A binder for this site on the DUF952 domain-containing protein must cover a surface of strands and loops that is largely polar. Acidic and basic side chains lie close together, glycines leave stretches of backbone exposed, and the nonpolar area comes mainly from a proline, a leucine and a few aromatic rings.

The target sequence is: MSTIYKICPAEAWREAERAGAYRGSPDDQHDGFIHFSTAAQLGGTLAKHFAGQAGLVLVSAPAAAFGDVLRWEPSRGGDLFPHLYGDFDPKLAEVVTPLALDADGRHRLPEALS

The starting design, a 74-residue minibinder with two helices, is: SREEIERLRRIIRRRERRLERLAMRVVAAYARYKEQGGTPEGEARADAAYEEFKRARRENRRLERRLRALEAAL

All structures here are computed models, and all outcomes are predictions drawn from them, not measurements. Each edit alters the binder that is the running best, and only improvements are carried forward.

## Trial 1: Position 58

For arginine 58 to leucine, the prediction is a neutral change. Either side chain, on helix 2, only grazes target His30 and Asp31, and leucine also brushes Gly32. The position seems too peripheral for its charge to matter.

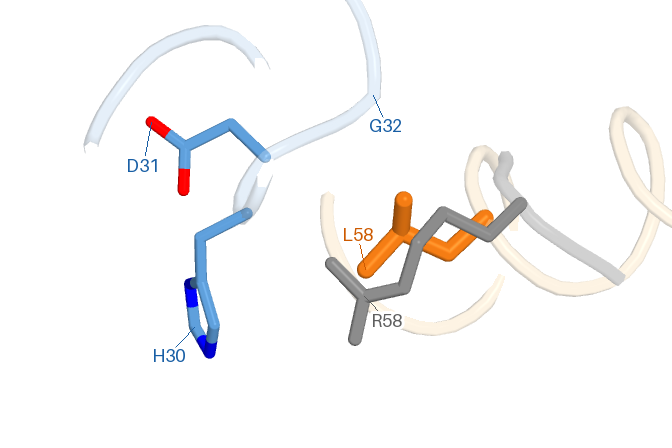
Arginine 58 (gray) to leucine (orange), with target His30, Asp31 and Gly32 (blue). In every panel, a dashed line is a polar contact in that particular model; some don't hold up in repeat predictions, and the text doesn't count them.

## Trial 2: Position 27

Taken on its own, valine 27 to histidine appears to disfavor modelled binding. Valine, on helix 1, rests against target Pro74, whereas histidine merely skims Gly78. The larger, more polar ring probably suits the proline's hydrocarbon surface less well.

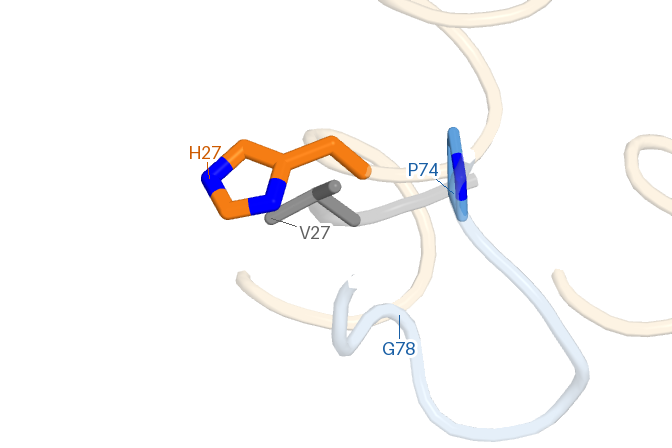
Valine 27 to histidine, with target Pro74 and Gly78.

## Trial 3: Position 50

Computed against the running best, tyrosine 50 to glutamine is negative for binding. On helix 2, glutamine preserves the hydrogen bond to target Ser75 but gives up packing against target Arg76, which also loses its salt bridges to binder Asp47 and Glu51. The ring may hold that arginine where the acids can reach it.

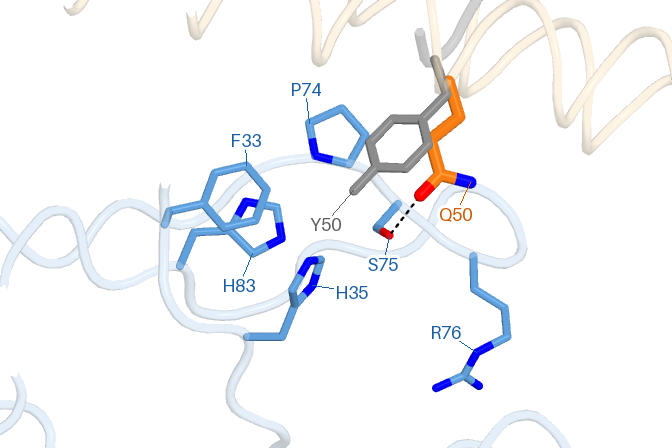
Tyrosine 50 to glutamine, with target Pro74, Ser75 and Arg76.

## Trial 4: Position 23

Alanine 23 to valine is a predicted setback. Both residues contact target Pro74 from helix 1, but binder Tyr50 loses its hydrogen bond to target Ser75. The branched side chain may nudge a closely fitted helix out of place.

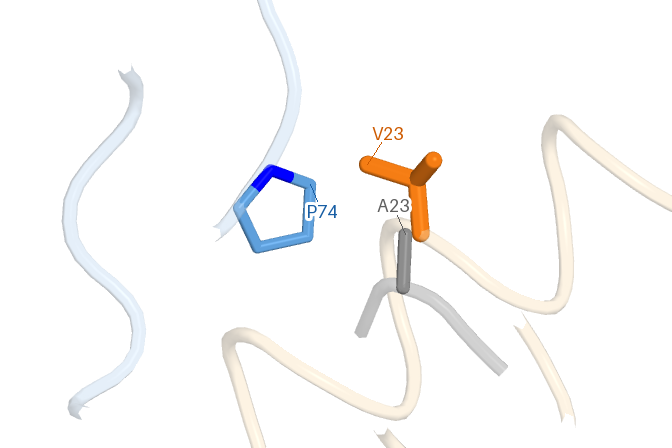
Alanine 23 to valine, with target Pro74.

## Trial 5: Position 61

By itself, arginine 61 to leucine appears binding-neutral in the model. Leucine keeps this helix 2 position against target Tyr85 and adds contact with Gly32, suggesting that a hydrocarbon side chain serves as well as a charged one.

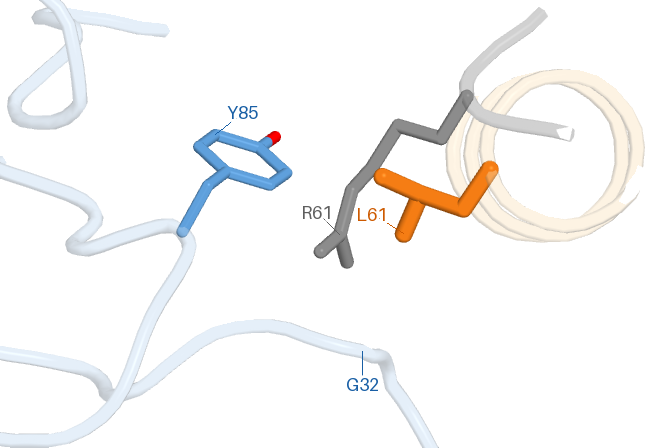
Arginine 61 to leucine, with target Gly32 and Tyr85.

## Trial 6: Position 53

Against the running best, phenylalanine 53 to tyrosine is computed to be positive for binding, and it is carried forward. The ring, on helix 2, shifts from target Glu73 to Pro74, and binder Arg57 gains contact with target Phe33. Aromatic faces pair well with proline rings, which may outweigh two losses: binder Tyr50's hydrogen bond to target Ser75, and binder Lys54's packing and salt bridge with target Asp31.

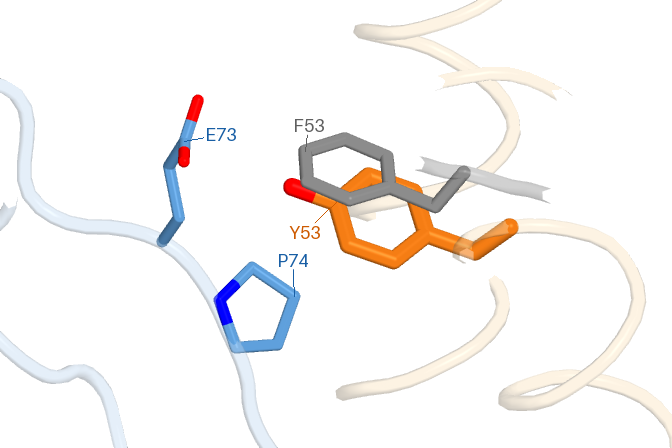
Phenylalanine 53 to tyrosine, with target Glu73 and Pro74.

## Trial 7: Position 30

For tyrosine 30 to leucine, the prediction is a large setback. Tyrosine reaches from helix 1 across the target loop of Arg76, Gly77 and Gly78, while the leucine variant cannot be placed reliably on the target. A flat ring probably covers exposed glycine backbone in a way that a shorter, branched chain cannot.

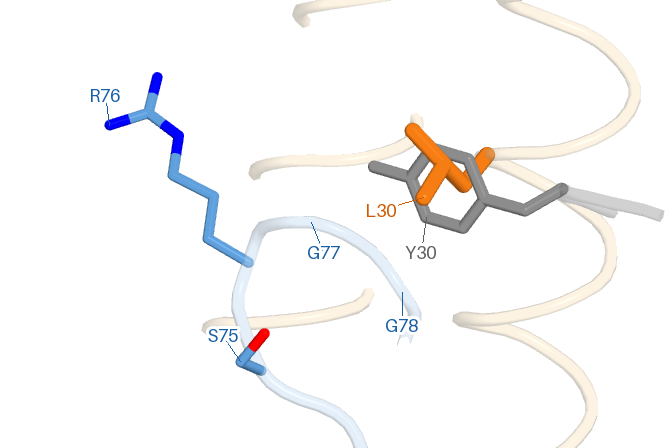
Tyrosine 30 to leucine, with target Ser75 through Gly78.

## Trial 8: Position 53

Taken alone, tyrosine 53 to arginine appears to weaken predicted binding. Arginine retains contact with target Pro74 and adds packing and a salt bridge with Glu73. However, binder Arg57 leaves target Phe33 and, despite a new hydrogen bond to target Tyr85, lies near the like charge of target Arg71. Crowded positive charge and the missing ring may cost more than the bridge returns.

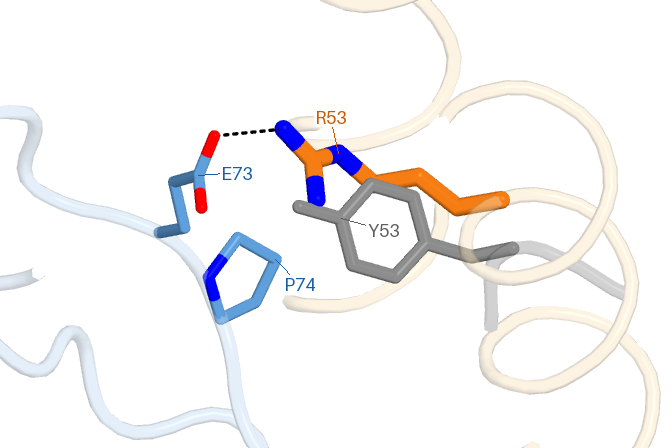
Tyrosine 53 to arginine, with target Glu73 and Pro74.

## Trial 9: Position 57

Computed against the running best, arginine 57 to alanine is negative for binding. Arginine, on helix 2, lies against target Phe33 and pairs with Glu73. Alanine does neither and scarcely reaches target Tyr85, so it likely leaves this patch uncovered.

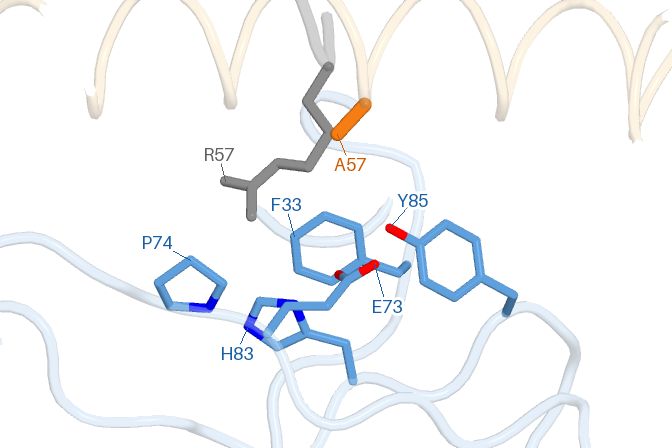
Arginine 57 to alanine, with target Phe33, Glu73 and Tyr85.

## Trial 10: Position 50

Tyrosine 50 to glutamine, now made alongside binder Tyr53, is a large predicted setback. Tyrosine lies against target Ser75 and Arg76, and with glutamine no dependable complex emerges. Since Tyr50 already lacks its hydrogen bond in the running best, its value probably lies in ring packing.

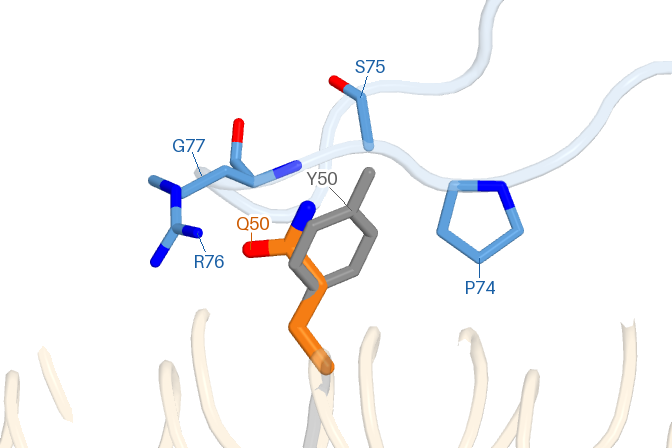
Tyrosine 50 to glutamine, laid onto the earlier design's pose, with target Pro74 through Gly77.

## Trial 11: Position 57

On its own, arginine 57 to leucine appears neutral for modelled binding. Leucine loses the contact with target Phe33 and trades the salt bridge with Glu73 for packing. Elsewhere, binder Val26 leaves target Pro74, but binder Glu43, Tyr50 and Lys54 gain contacts with target Lys48, Ser75 and Asp31, respectively. These gains may offset the losses.

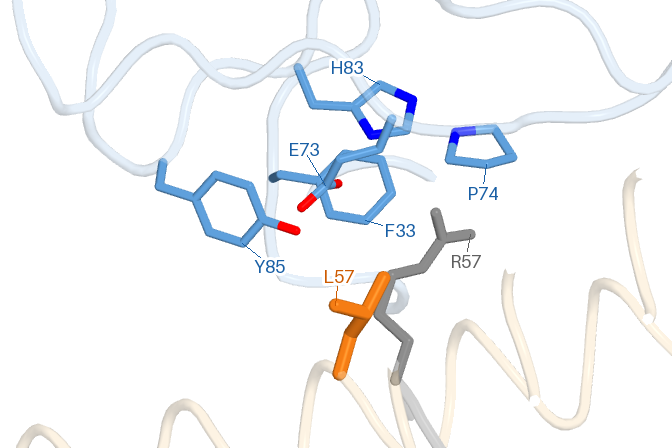
Arginine 57 to leucine, with target Phe33, Glu73 and Tyr85.

## Trial 12: Position 57

Relative to the running best, arginine 57 to tyrosine is computed to be strongly negative for binding. Tyrosine contacts target Phe33 and Tyr85 and hydrogen-bonds to the latter, but abandons Glu73. Arginine and leucine both engage that glutamate, while alanine and tyrosine do not, which suggests that it matters. The contacts do not explain why this loss is so large.

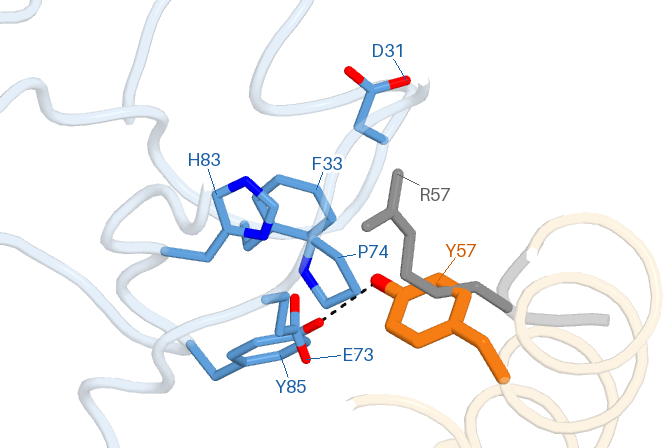
Arginine 57 to tyrosine, with target Phe33, Glu73 and Tyr85.

## Trial 13: Position 61

For arginine 61 to proline, the prediction is a neutral change. In the running best, arginine touches target Asp31 and Gly32 and hydrogen-bonds to the Asp31 backbone; proline instead meets Gly32 and Tyr85. Proline usually strains a helix, so its tolerance here, with that of leucine, points to an undemanding position.

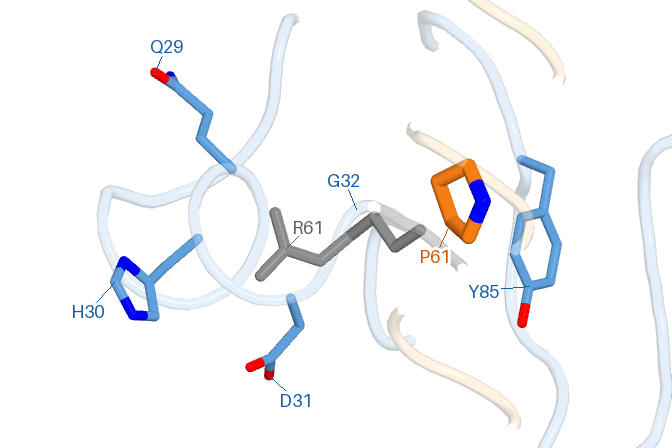
Arginine 61 to proline, with target Asp31, Gly32 and Tyr85.

## Trial 14: Position 23

Taken on its own, alanine 23 to leucine appears to disfavor predicted binding sharply. Alanine sits against target Pro74, and the leucine variant has no well-defined bound arrangement. Together with the milder loss for valine, this implies a space with room for little more than a methyl group.

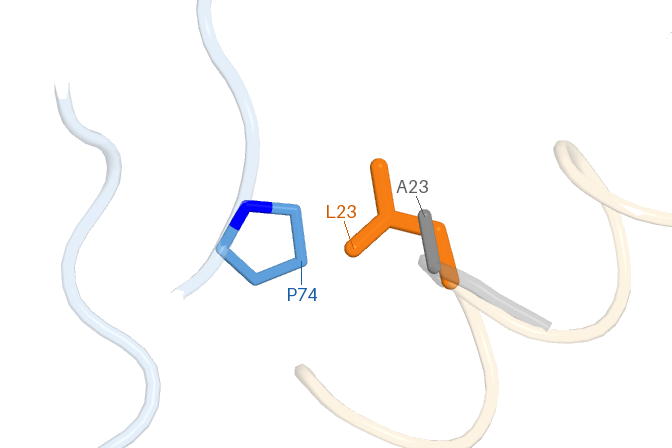
Alanine 23 to leucine, laid onto the earlier design's pose, with target Pro74.

## Trial 15: Position 40

Computed against the running best, proline 40 to glycine is flat for binding. Neither residue, early in helix 2, makes lasting contact with the target, and extra backbone flexibility there seems to matter little.

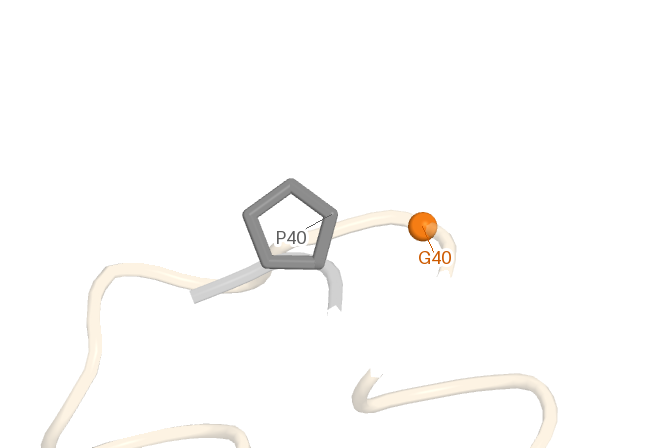
Proline 40 to glycine, with no target residue near enough to draw.

## Trial 16: Position 53

Tyrosine 53 to histidine is a predicted setback. Histidine leaves target Pro74 for Glu73, where phenylalanine also sits. Of the residues tried here, only tyrosine sets an aromatic ring against the proline, which may be its advantage.

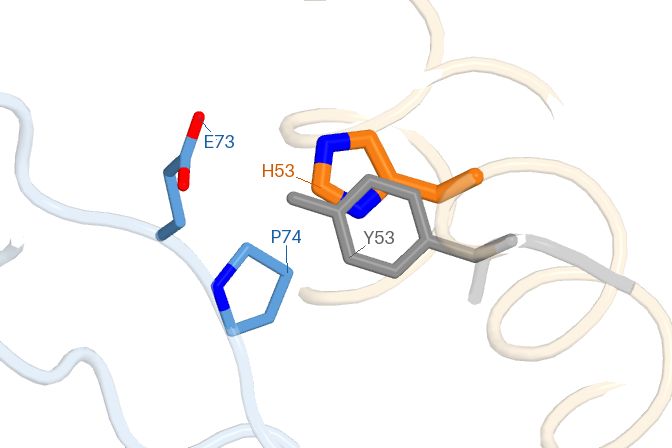
Tyrosine 53 to histidine, with target Glu73 and Pro74.

## Trial 17: Position 50

By itself, tyrosine 50 to aspartate appears to weaken modelled binding greatly. Tyrosine covers target Ser75 and Arg76, whereas the variant's placement is uncertain. An acid might seem a natural partner for that arginine, but aspartate, like glutamine, lacks the broad face that the position apparently needs.

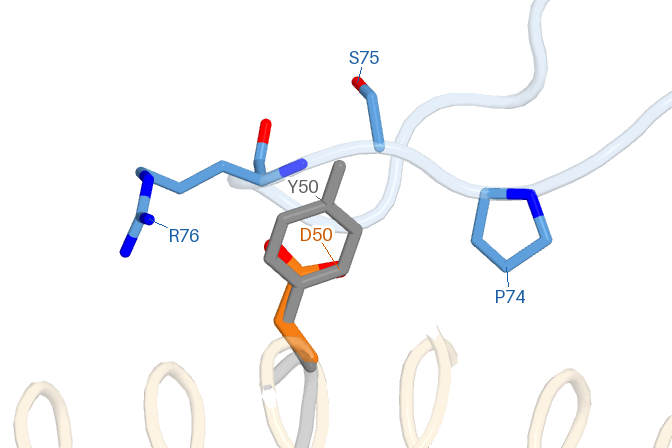
Tyrosine 50 to aspartate, laid onto the earlier design's pose, with target Pro74, Ser75 and Arg76.

## Trial 18: Position 68

Against the running best, arginine 68 to glutamate is computed to be positive for binding, and it is carried forward. Neither residue, late in helix 2, touches the target consistently, so contacts do not explain the gain. Reducing the positive charge of this arginine-rich binder might steady the helix or ease long-range repulsion.

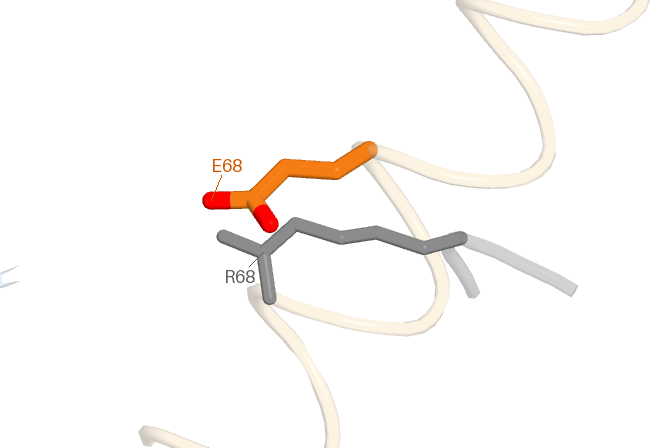
Arginine 68 to glutamate, with no target residue near enough to draw.

## The resulting design

The best design overall is: SREEIERLRRIIRRRERRLERLAMRVVAAYARYKEQGGTPEGEARADAAYEEYKRARRENRRLERRLEALEAAL

It carries two edits, phenylalanine 53 to tyrosine and arginine 68 to glutamate. It is predicted to bind far better than the start, through a confidently modelled interface.

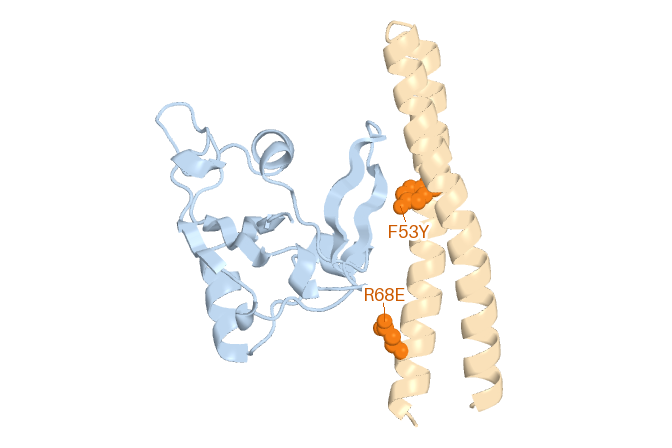
The final complex, with the target pale blue, the binder pale orange and the side chains that differ from the start as orange spheres.

The predictions favor a binder that surrounds target Pro74 through Gly78 with tyrosines: binder Tyr30 on the glycine loop, Tyr50 against Ser75 and Arg76, and Tyr53 on the proline. Beside that proline, they favor a very small residue at binder position 23 and valine over histidine at 27.

Charged pairs border this core in the model, with binder Asp47 and Glu51 meeting target Arg76 and binder Glu64 meeting target Arg71, although no trial edits those acids. Binder position 57 does best with a side chain that reaches target Glu73, whether arginine or leucine. Positions 40, 58 and 61 tolerate the edits tried, and 68 prefers glutamate to arginine. The changes to avoid above all, by these predictions, are removing the ring at 30 or 50, adding bulk at 23 and placing tyrosine at 57.